The target was an HxlR family transcriptional regulator from Sporomusa ovata, possibly just one domain of it: MEITKCPIEITLSLISGKWTILIIRELLEAGKRFGELHKSIRPISAKILTQQLREMETNGLIERKVFSEIPPRVEYSLTPLGKSLLPIMVAMRNWGLNATSKHKTKCHYCKQCEPV

The starting binder was a nanobody (VHH): EVKLVESGGGLVQPGGSLRLSCAASGSTFSLINMGWYRQTPGKQRDLVADINRDGSAGYGDSVKGRFTISRDNTKNTVYLQMNSLKPEDTAVYYCYGIDRDFNLYWGQGTQVTVSS

Predicted complex (target, then binder):
């Protein structure tokens, strides 16, 4: 059976959620623990963050690392596949900025109308 | 605003080594990822290596095992150690940086030539 999805649709399915892009941004800076991500991405609930991290791990965009400490430290980080999305995100940002310039919006995408 | 300046390019024989530097100035704390692309005439830029703020690095397949990217946060400088150079590595090498808003900054480029 031939794959019927456009490759663009595959990409969209991986990055379409608001939280996915924000999680990638945080993990591009550094590997982070669950609590650090939850604090940085307001007002995401712990339940939603858990679901998003699980989905992203299943899709191969992030990995979960356990460091040998007492107690063990668990961090999330981007995989090489996750990092490969960066050129796409830059292009989407630039297109979005150009598309909104006629409307004089003040929404800086990656600070995006962040919840106050 | 971020300004990037590359240095360290030059002529080297096959099998030789070079170390490229990329000095960042301005709002450098905002950069979450930096790295190197290279370009041969008439072709698009190819990703060579990237490094996150925490020092996590990635490499293109053609340079893996031969090149090492590193970051010195005290000097706001990113380095590309290039070993076992081949004629195919001949290109203009461009430093880039990305901030948390996914603004992309480019350096001016530095020529690397590998020939006998």
């Amino acid at each position: 059976m031939e794959i019927t999805k456009c490759p663009i649709e595959i990409t969209l399915s991986l990055i379409s959620g608001k939280w996915t892009i924000l999680i990638i941004r945080e993990l591009l800076e550094a590997g982070k623990r669950f609590g650090e991500l939850h604090k940085s991405i307001r007002p995401i609930s712990a339940k939603i963050l858990t679901q998003q991290l699980r989905e992203m791990e299943t899709n191969g965009l992030i990995e979960r690392k356990v460091f040998s400490e007492i107690p063990p430290r668990v961090e999330y980080s981007l995989t090489p596949l996750g990092k490969s999305l960066l050129p796409i995100m830059v292009a989407m940002r630039n297109w979005g900025l150009n598309a909104t310039s006629k409307h004089k919006t003040k929404c800086h995408y990656c600070k995006q109308c962040e919840p106050v | 605003e971020v300004k990037l300046v590359e240095s360290g390019g030059g002529l080297v024989q096959p099998g030789g080594s070079l170390r490229l530097s990329c000095a960042a100035s301005g709002s450098t704390f905002s950069l979450i990822n930096m790295g190197w692309y290279r370009q041969t005439p008439g072709k698009q830029r190819d990703l060579v290596a990237d490094i996150n703020r925490d020092g996590s690095a990635g490499y293109g397949d053609s340079v893996k095992g031969r090149f090492t990217i590193s970051r010195d946060n005290t000097k706001n400088t990113v380095y590309l150690q290039m070993n076992s150079l081949k004629p195919e590595d001949t290109a203009v090498y461009y430093c880039y940086g990305i901030d948390r808003d996914f603004n992309l900054y480019w350096g001016q480029g530095t020529q690397v030539t590998v020939s006998s």

The site was mostly helical. Its hydrophobic residues, I21, L28, L86, M89 and V90, were accompanied by the charged R25, E29, K83 and R93, with Y109 and C110 in a loop nearby. At the start, the nanobody's CDR1 lay against the target's L28 and E29, CDR2 reached the same residues and K83, and CDR3 covered much of the hydrophobic surface.

All structures and binding effects described here were computed, not measured. Each variant was built on, and compared with, the best design so far, called the template. Residues are numbered sequentially along each chain, without an antibody numbering scheme.

## D54F + N103V

Pairing D54F in CDR2 with N103V in CDR3 gave a variant that outperformed the starting design in silico. The binder's D54 had hydrogen bonded to the backbone of the target's E29 and G31 and touched A30, whereas F54 kept only the A30 contact. V103 merely grazed the target's R93, to which N103 had hydrogen bonded.

Elsewhere, the binder's I32 and N52 let go of the target's L28, while its D50 settled against K83. Such a list of mostly lost contacts does not explain the gain, and neither mutation can be credited alone. Both went into the template.

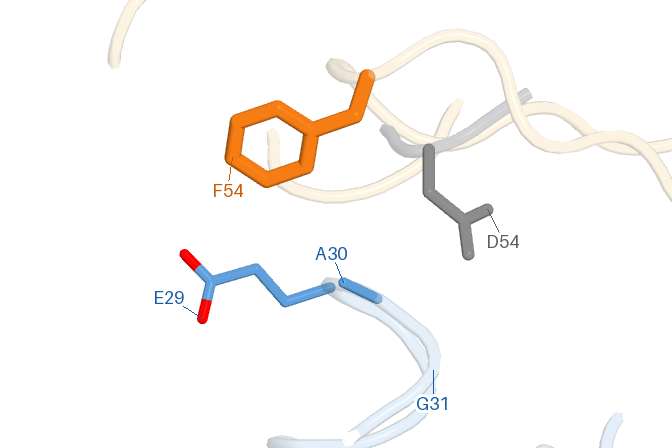
D54F beside the target's E29, A30 and G31, with the old side chain in gray, the new one in orange and target residues in blue. Only one of the repeated predictions is pictured each time, with dashes for its possible hydrogen bonds; the text counts only contacts that most of the models share.

## D50T

D50T, in CDR2, underperformed the template by a wide margin in silico. The aspartate had formed a salt bridge with the target's K83, and with threonine the binder could not be placed reliably. Threonine is neutral and branches close to the backbone, so the result suggests that this pose relied on a charged partner for the lysine.

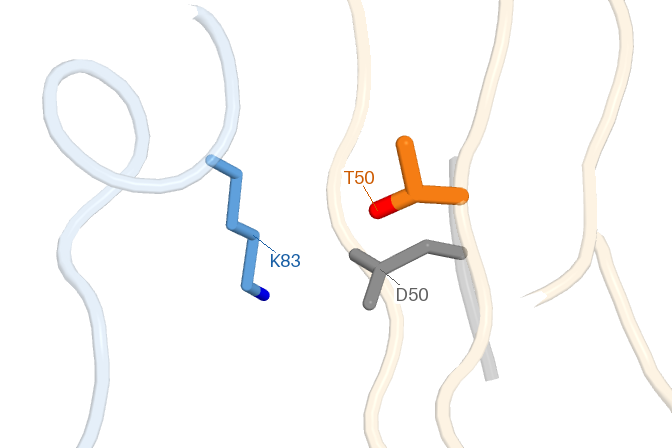
D50T and the target's K83.

## R100Y

In CDR3, R100Y underperformed in silico. The binder's arginine had formed salt bridges with the target's E26 and E29 while lying against R25, despite their like charges. Tyrosine preserved the packing and a backbone hydrogen bond with R25, but lost both bridges. Pairing with the glutamates was apparently worth more than relief from the neighboring positive charge.

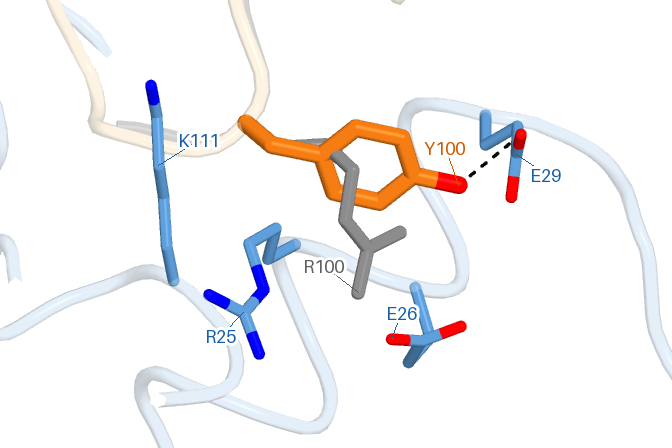
R100Y among the target's R25, E26, E29 and K111.

## R100T

With R100T, the variant heavily underperformed in silico, and no dependable binding pose emerged. Threonine lacks both the charge to pair with the target's E26 and E29 and the length to lie along R25. Tyrosine had at least supplied a large surface, which may be why its penalty was milder.

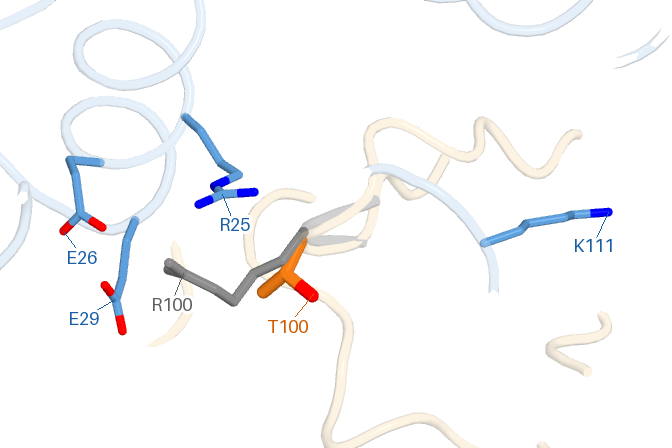
R100T with the target's R25, E26, E29 and K111.

## Y59W + R100Q

Combining Y59W in CDR2 with R100Q also underperformed badly in silico. The binder's Y59 had only brushed the target's P80, and the variant's placement was too uncertain to show what tryptophan did there. Glutamine can donate hydrogen bonds but cannot replace arginine's salt bridges. That loss is a plausible cause, although the two mutations were not separated.

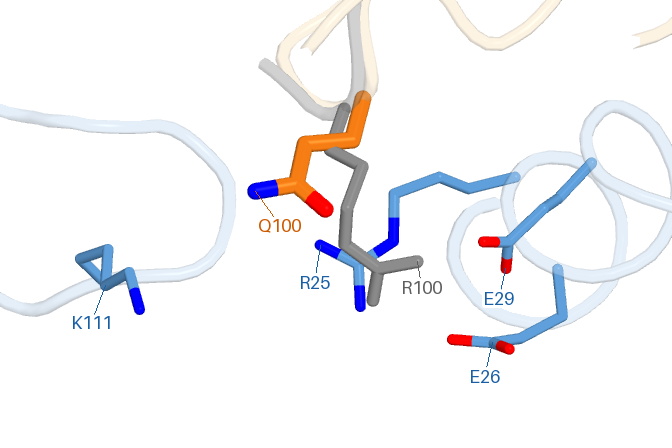
R100Q near the target's R25, E26, E29 and K111.

## R100H

The R100H variant underperformed sharply in silico, leaving the complex poorly defined. Histidine is shorter than arginine and mostly uncharged at neutral pH, making it an unlikely partner for both of the target's glutamates. Taken together, the substitutions suggested that position 100 needed reach as well as positive charge, so R100 stayed.

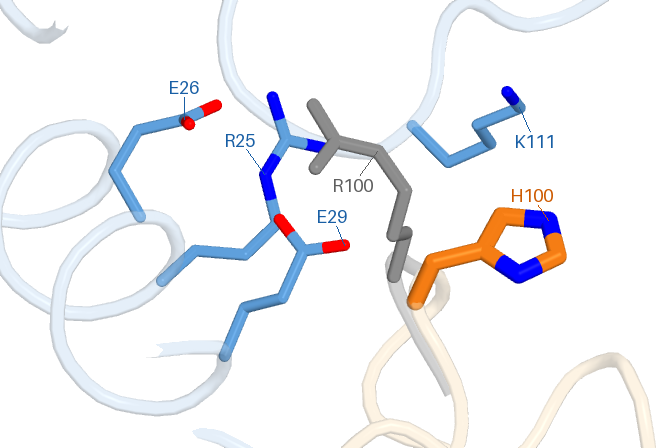
R100H alongside the target's R25, E26, E29 and K111.

## I32K

Introducing I32K in CDR1 made the binder underperform severely in silico. Isoleucine had rested against the target's E29, so a lysine might have seemed a natural salt bridge partner, but the prediction offered no trustworthy pose. One possibility is that another positive charge fitted poorly near the binder's R100 and the target's R25.

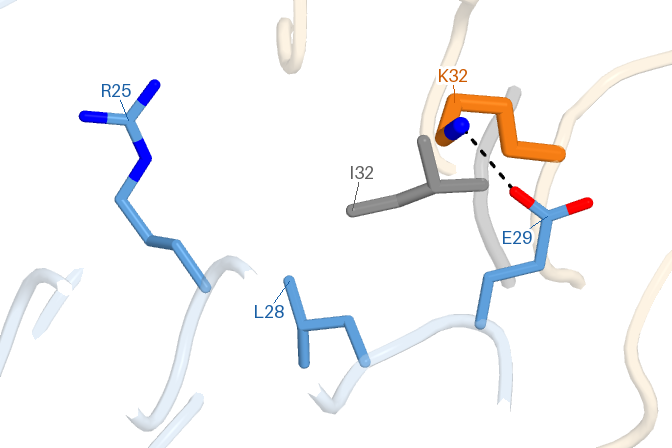
I32K next to the target's R25, L28 and E29.

## F102R + V103I

The CDR3 pair F102R + V103I greatly underperformed the template in silico. The binder's F102 had nestled among the target's I21, R25, L86 and M89, while V103 made only glancing contact with R93. The variant had no well-defined position on the target. Putting a charge into a largely hydrophobic patch flanked by arginines is the likelier problem, though V103I could have contributed.

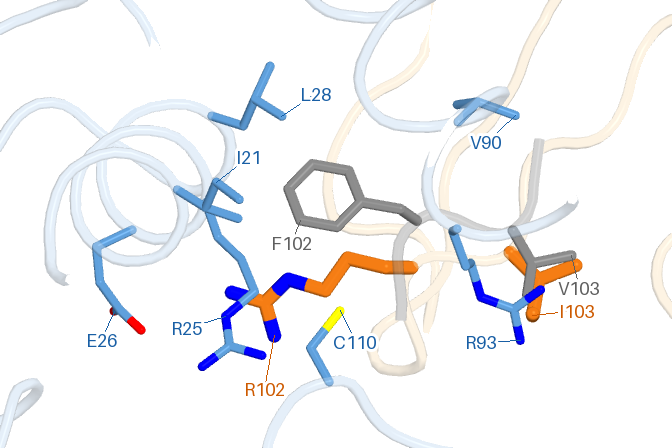
F102R + V103I, with the variant laid onto the earlier design's pose, near the target's I21, R25, L28, V90 and R93.

## I32L + F102Y

Together, I32L in CDR1 and F102Y in CDR3 underperformed by a large margin in silico. Both look conservative: leucine rearranges the branching of the side chain that touched the target's E29, and tyrosine adds a hydroxyl to the ring by L86 and M89. Yet the binder could no longer be docked with confidence, and this variant alone could not say which change was responsible.

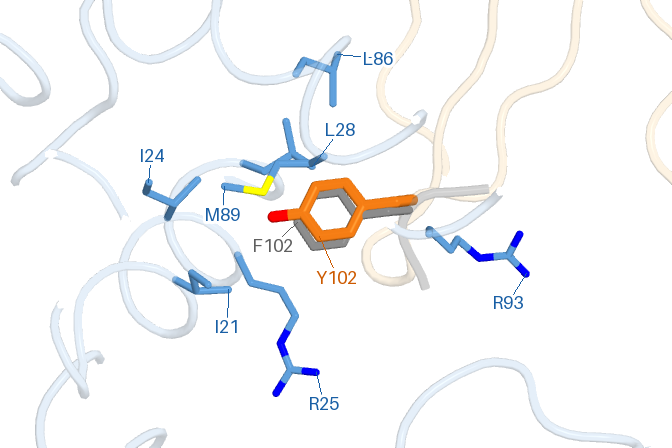
F102Y among the target's I21, R25, L28, L86 and M89.

## F102Y

On its own, F102Y still underperformed heavily in silico, again without a reliable pose. The hydroxyl was therefore enough to upset the predicted complex, and the effect of I32L remained unknown. The space among the target's I21, R25, L86 and M89 may have had no room for an extra atom, or no partner for a buried polar group.

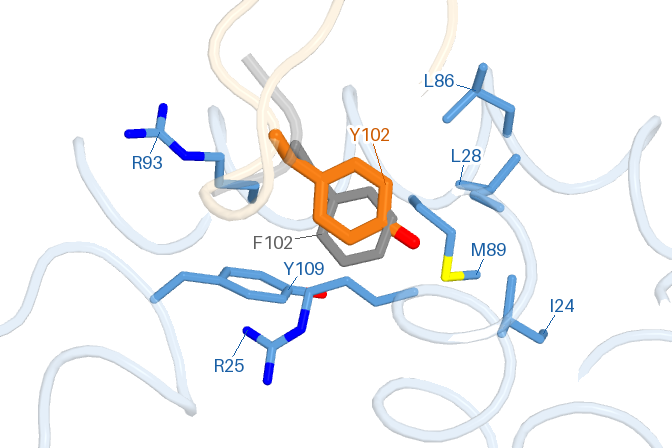
F102Y with the target's I24, R25, L28, L86 and M89.

## I98L + F102L

In silico, the CDR3 combination I98L + F102L far underperformed the template. Both original side chains had touched the target's L86, and with two leucines the binder's placement became uncertain. Since both replacements are hydrophobic, the result points to shape mattering as well, though it cannot be assigned to either position.

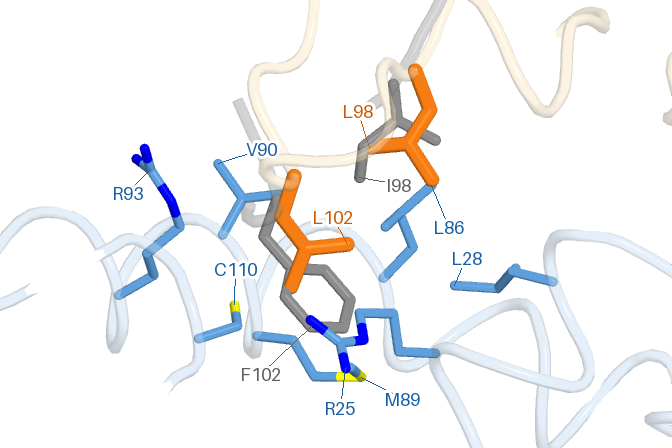
I98L + F102L near the target's R25, L28, L86, M89 and V90.

## Y96R

Y96R, at the base of CDR3, underperformed in silico. Tyrosine and arginine alike only skimmed the target's L86, and the binder's I32 even regained contact with L28. The contacts do not account for the decline, and Y96 was retained.

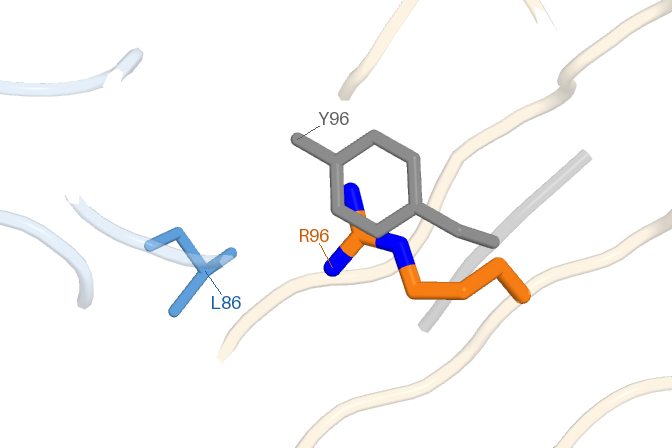
Y96R and the target's L86.

## I32M + Y96W

The variant carrying I32M in CDR1 and Y96W in CDR3 strongly underperformed in silico. It put a more flexible side chain where the binder had met the target's E29, and a bulkier ring at the fringe of L86. Without a credible pose, or a test of either mutation alone, the cause stayed open.

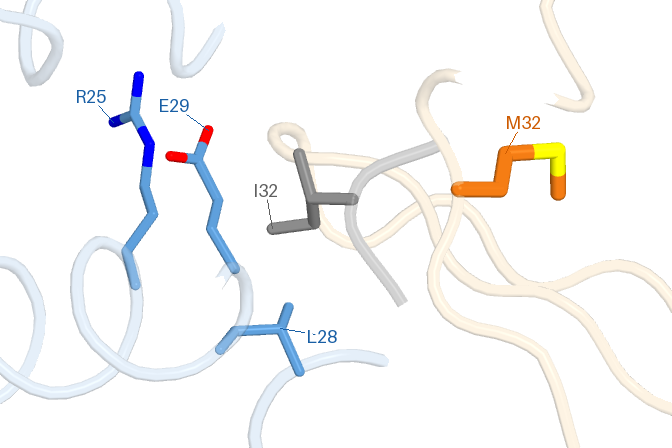
I32M beside the target's R25, L28 and E29.

## I32P + R100Y

I32P in CDR1, combined with R100Y in CDR3, underperformed the template in silico. Proline touched the target's L28 as well as E29. Y100 kept the interactions with R25 and this time also lay against E29 and hydrogen bonded to it. The binder's F102 picked up the target's V90, and V103 moved onto R93.

These additions did not bring a better result. As with R100Y alone, the salt bridges to E26 and E29 were gone, which may have outweighed the extra packing.

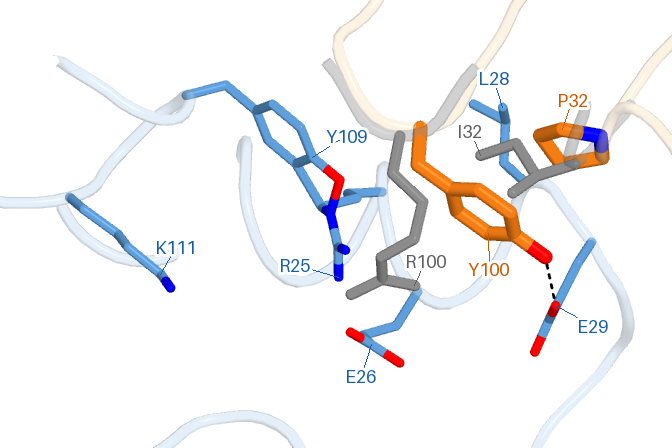
I32P + R100Y with the target's R25, E26, L28 and E29.

## N52F

N52F, in CDR2, outperformed the template in silico. Asparagine had touched the target's E29, whereas phenylalanine lay against L28, K83 and L86. Two leucines and the hydrocarbon stem of a lysine make a suitable bed for an aromatic ring, and covering them probably drove the gain.

The pose shifted too. The binder's I32 regained the target's L28, N33 moved from L28 to L86, and F54 reached E29. The binder's D50 lost its contact and salt bridge with K83, so that pairing was dispensable in the new arrangement. N52F joined the template.

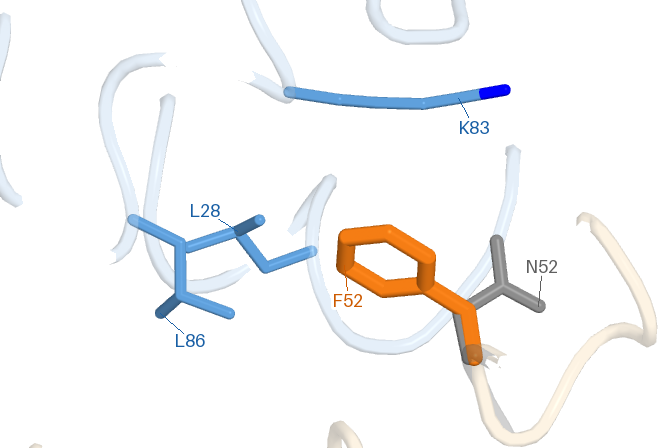
N52F with the target's L28, K83 and L86, showing the old binder laid onto the new pose.

## F102M

F102M underperformed the new template by a wide margin in silico. In the shifted pose, the binder's F102 touched the target's R25, L28, L86, M89, V90, R93 and C110. Methionine held on to most of these but lost R25 and C110, and the binder's F54 came away from K83. A flexible chain seemingly could not fill the space as a broad, flat ring did, in keeping with the poor showing of every other replacement for F102.

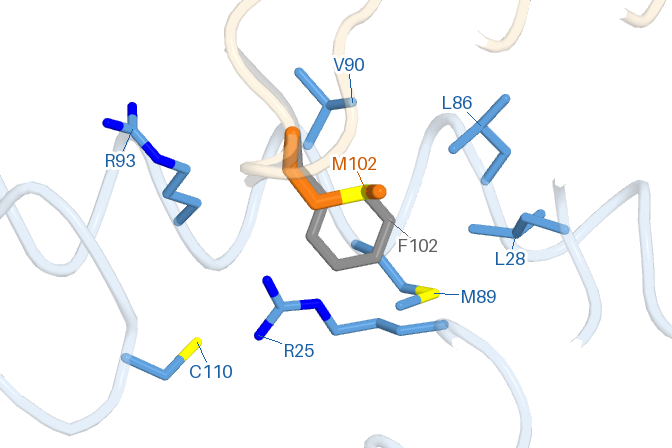
F102M among the target's R25, L28, L86, M89, V90, R93 and C110.

## F54D

F54D, which restored the original CDR2 residue, outperformed the template in silico and was kept. Phenylalanine had spread across the target's L28, E29, A30 and K83, and aspartate exchanged that packing for a salt bridge with K83. In the starting design, D54 had instead bonded to the backbone around E29 and G31. The shift that came with N52F seems to have given it a new job, supplying the negative charge that D50 no longer offered the lysine.

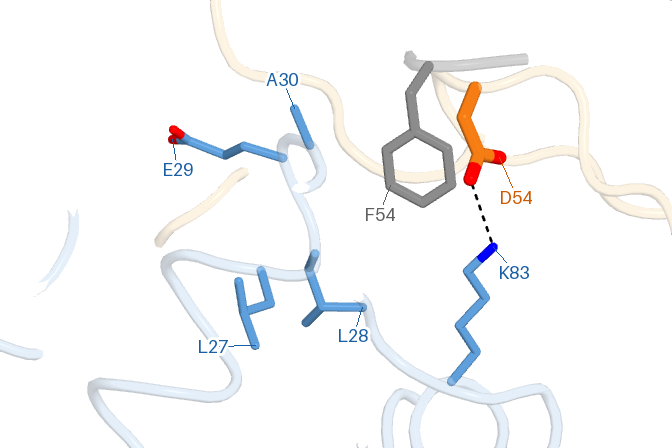
F54D near the target's L28, E29, A30 and K83.

## The resulting design

That last variant was the best overall. It differed from the start only by N52F + N103V and far outperformed it in silico, with moderate confidence in the predicted interface.

Its sequence was: EVKLVESGGGLVQPGGSLRLSCAASGSTFSLINMGWYRQTPGKQRDLVADIFRDGSAGYGDSVKGRFTISRDNTKNTVYLQMNSLKPEDTAVYYCYGIDRDFVLYWGQGTQVTVSS

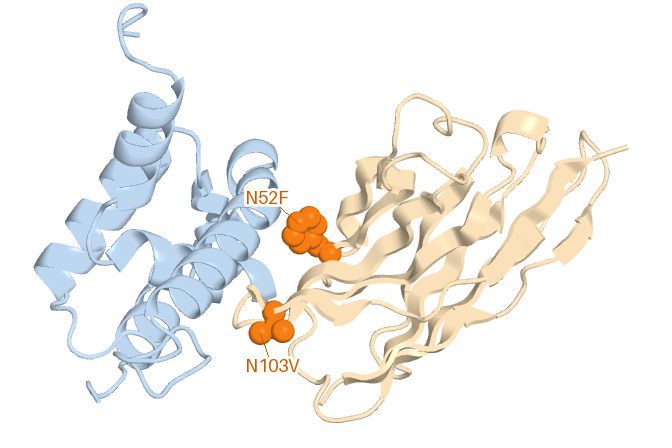
The whole final complex, with the target in pale blue, the binder in pale orange and side chains that differ from the start as orange spheres.

## What this target wants from a binder

The predictions favor two phenylalanines over the target's hydrophobic surface. The binder's F102 sat among L28, L86, M89 and V90, between R25 and R93, while F52 covered L28, L86 and the stem of K83. Aliphatic side chains completed the packing, with the binder's I32 on the target's L28 and E29, I98 on L86 and V90, and V103 on R93, although the valine's own benefit was never isolated.

Around this core, the predictions favor complementary charges. Position 100 did best with arginine, which paired with the target's E29, and the neighboring D101 bridged to the target's R25. The target's K83 appeared to want an aspartate, supplied by the binder's D50 in the earlier pose and by D54 in the final one, where S56 added a hydrogen bond.

The changes they disfavor are replacing F102, even with tyrosine or methionine, neutralizing R100, and putting a positive side chain at binder position 32 or 96. Extra contacts alone did not guarantee a better prediction, and once the pose moved, an earlier mutation was worth revisiting.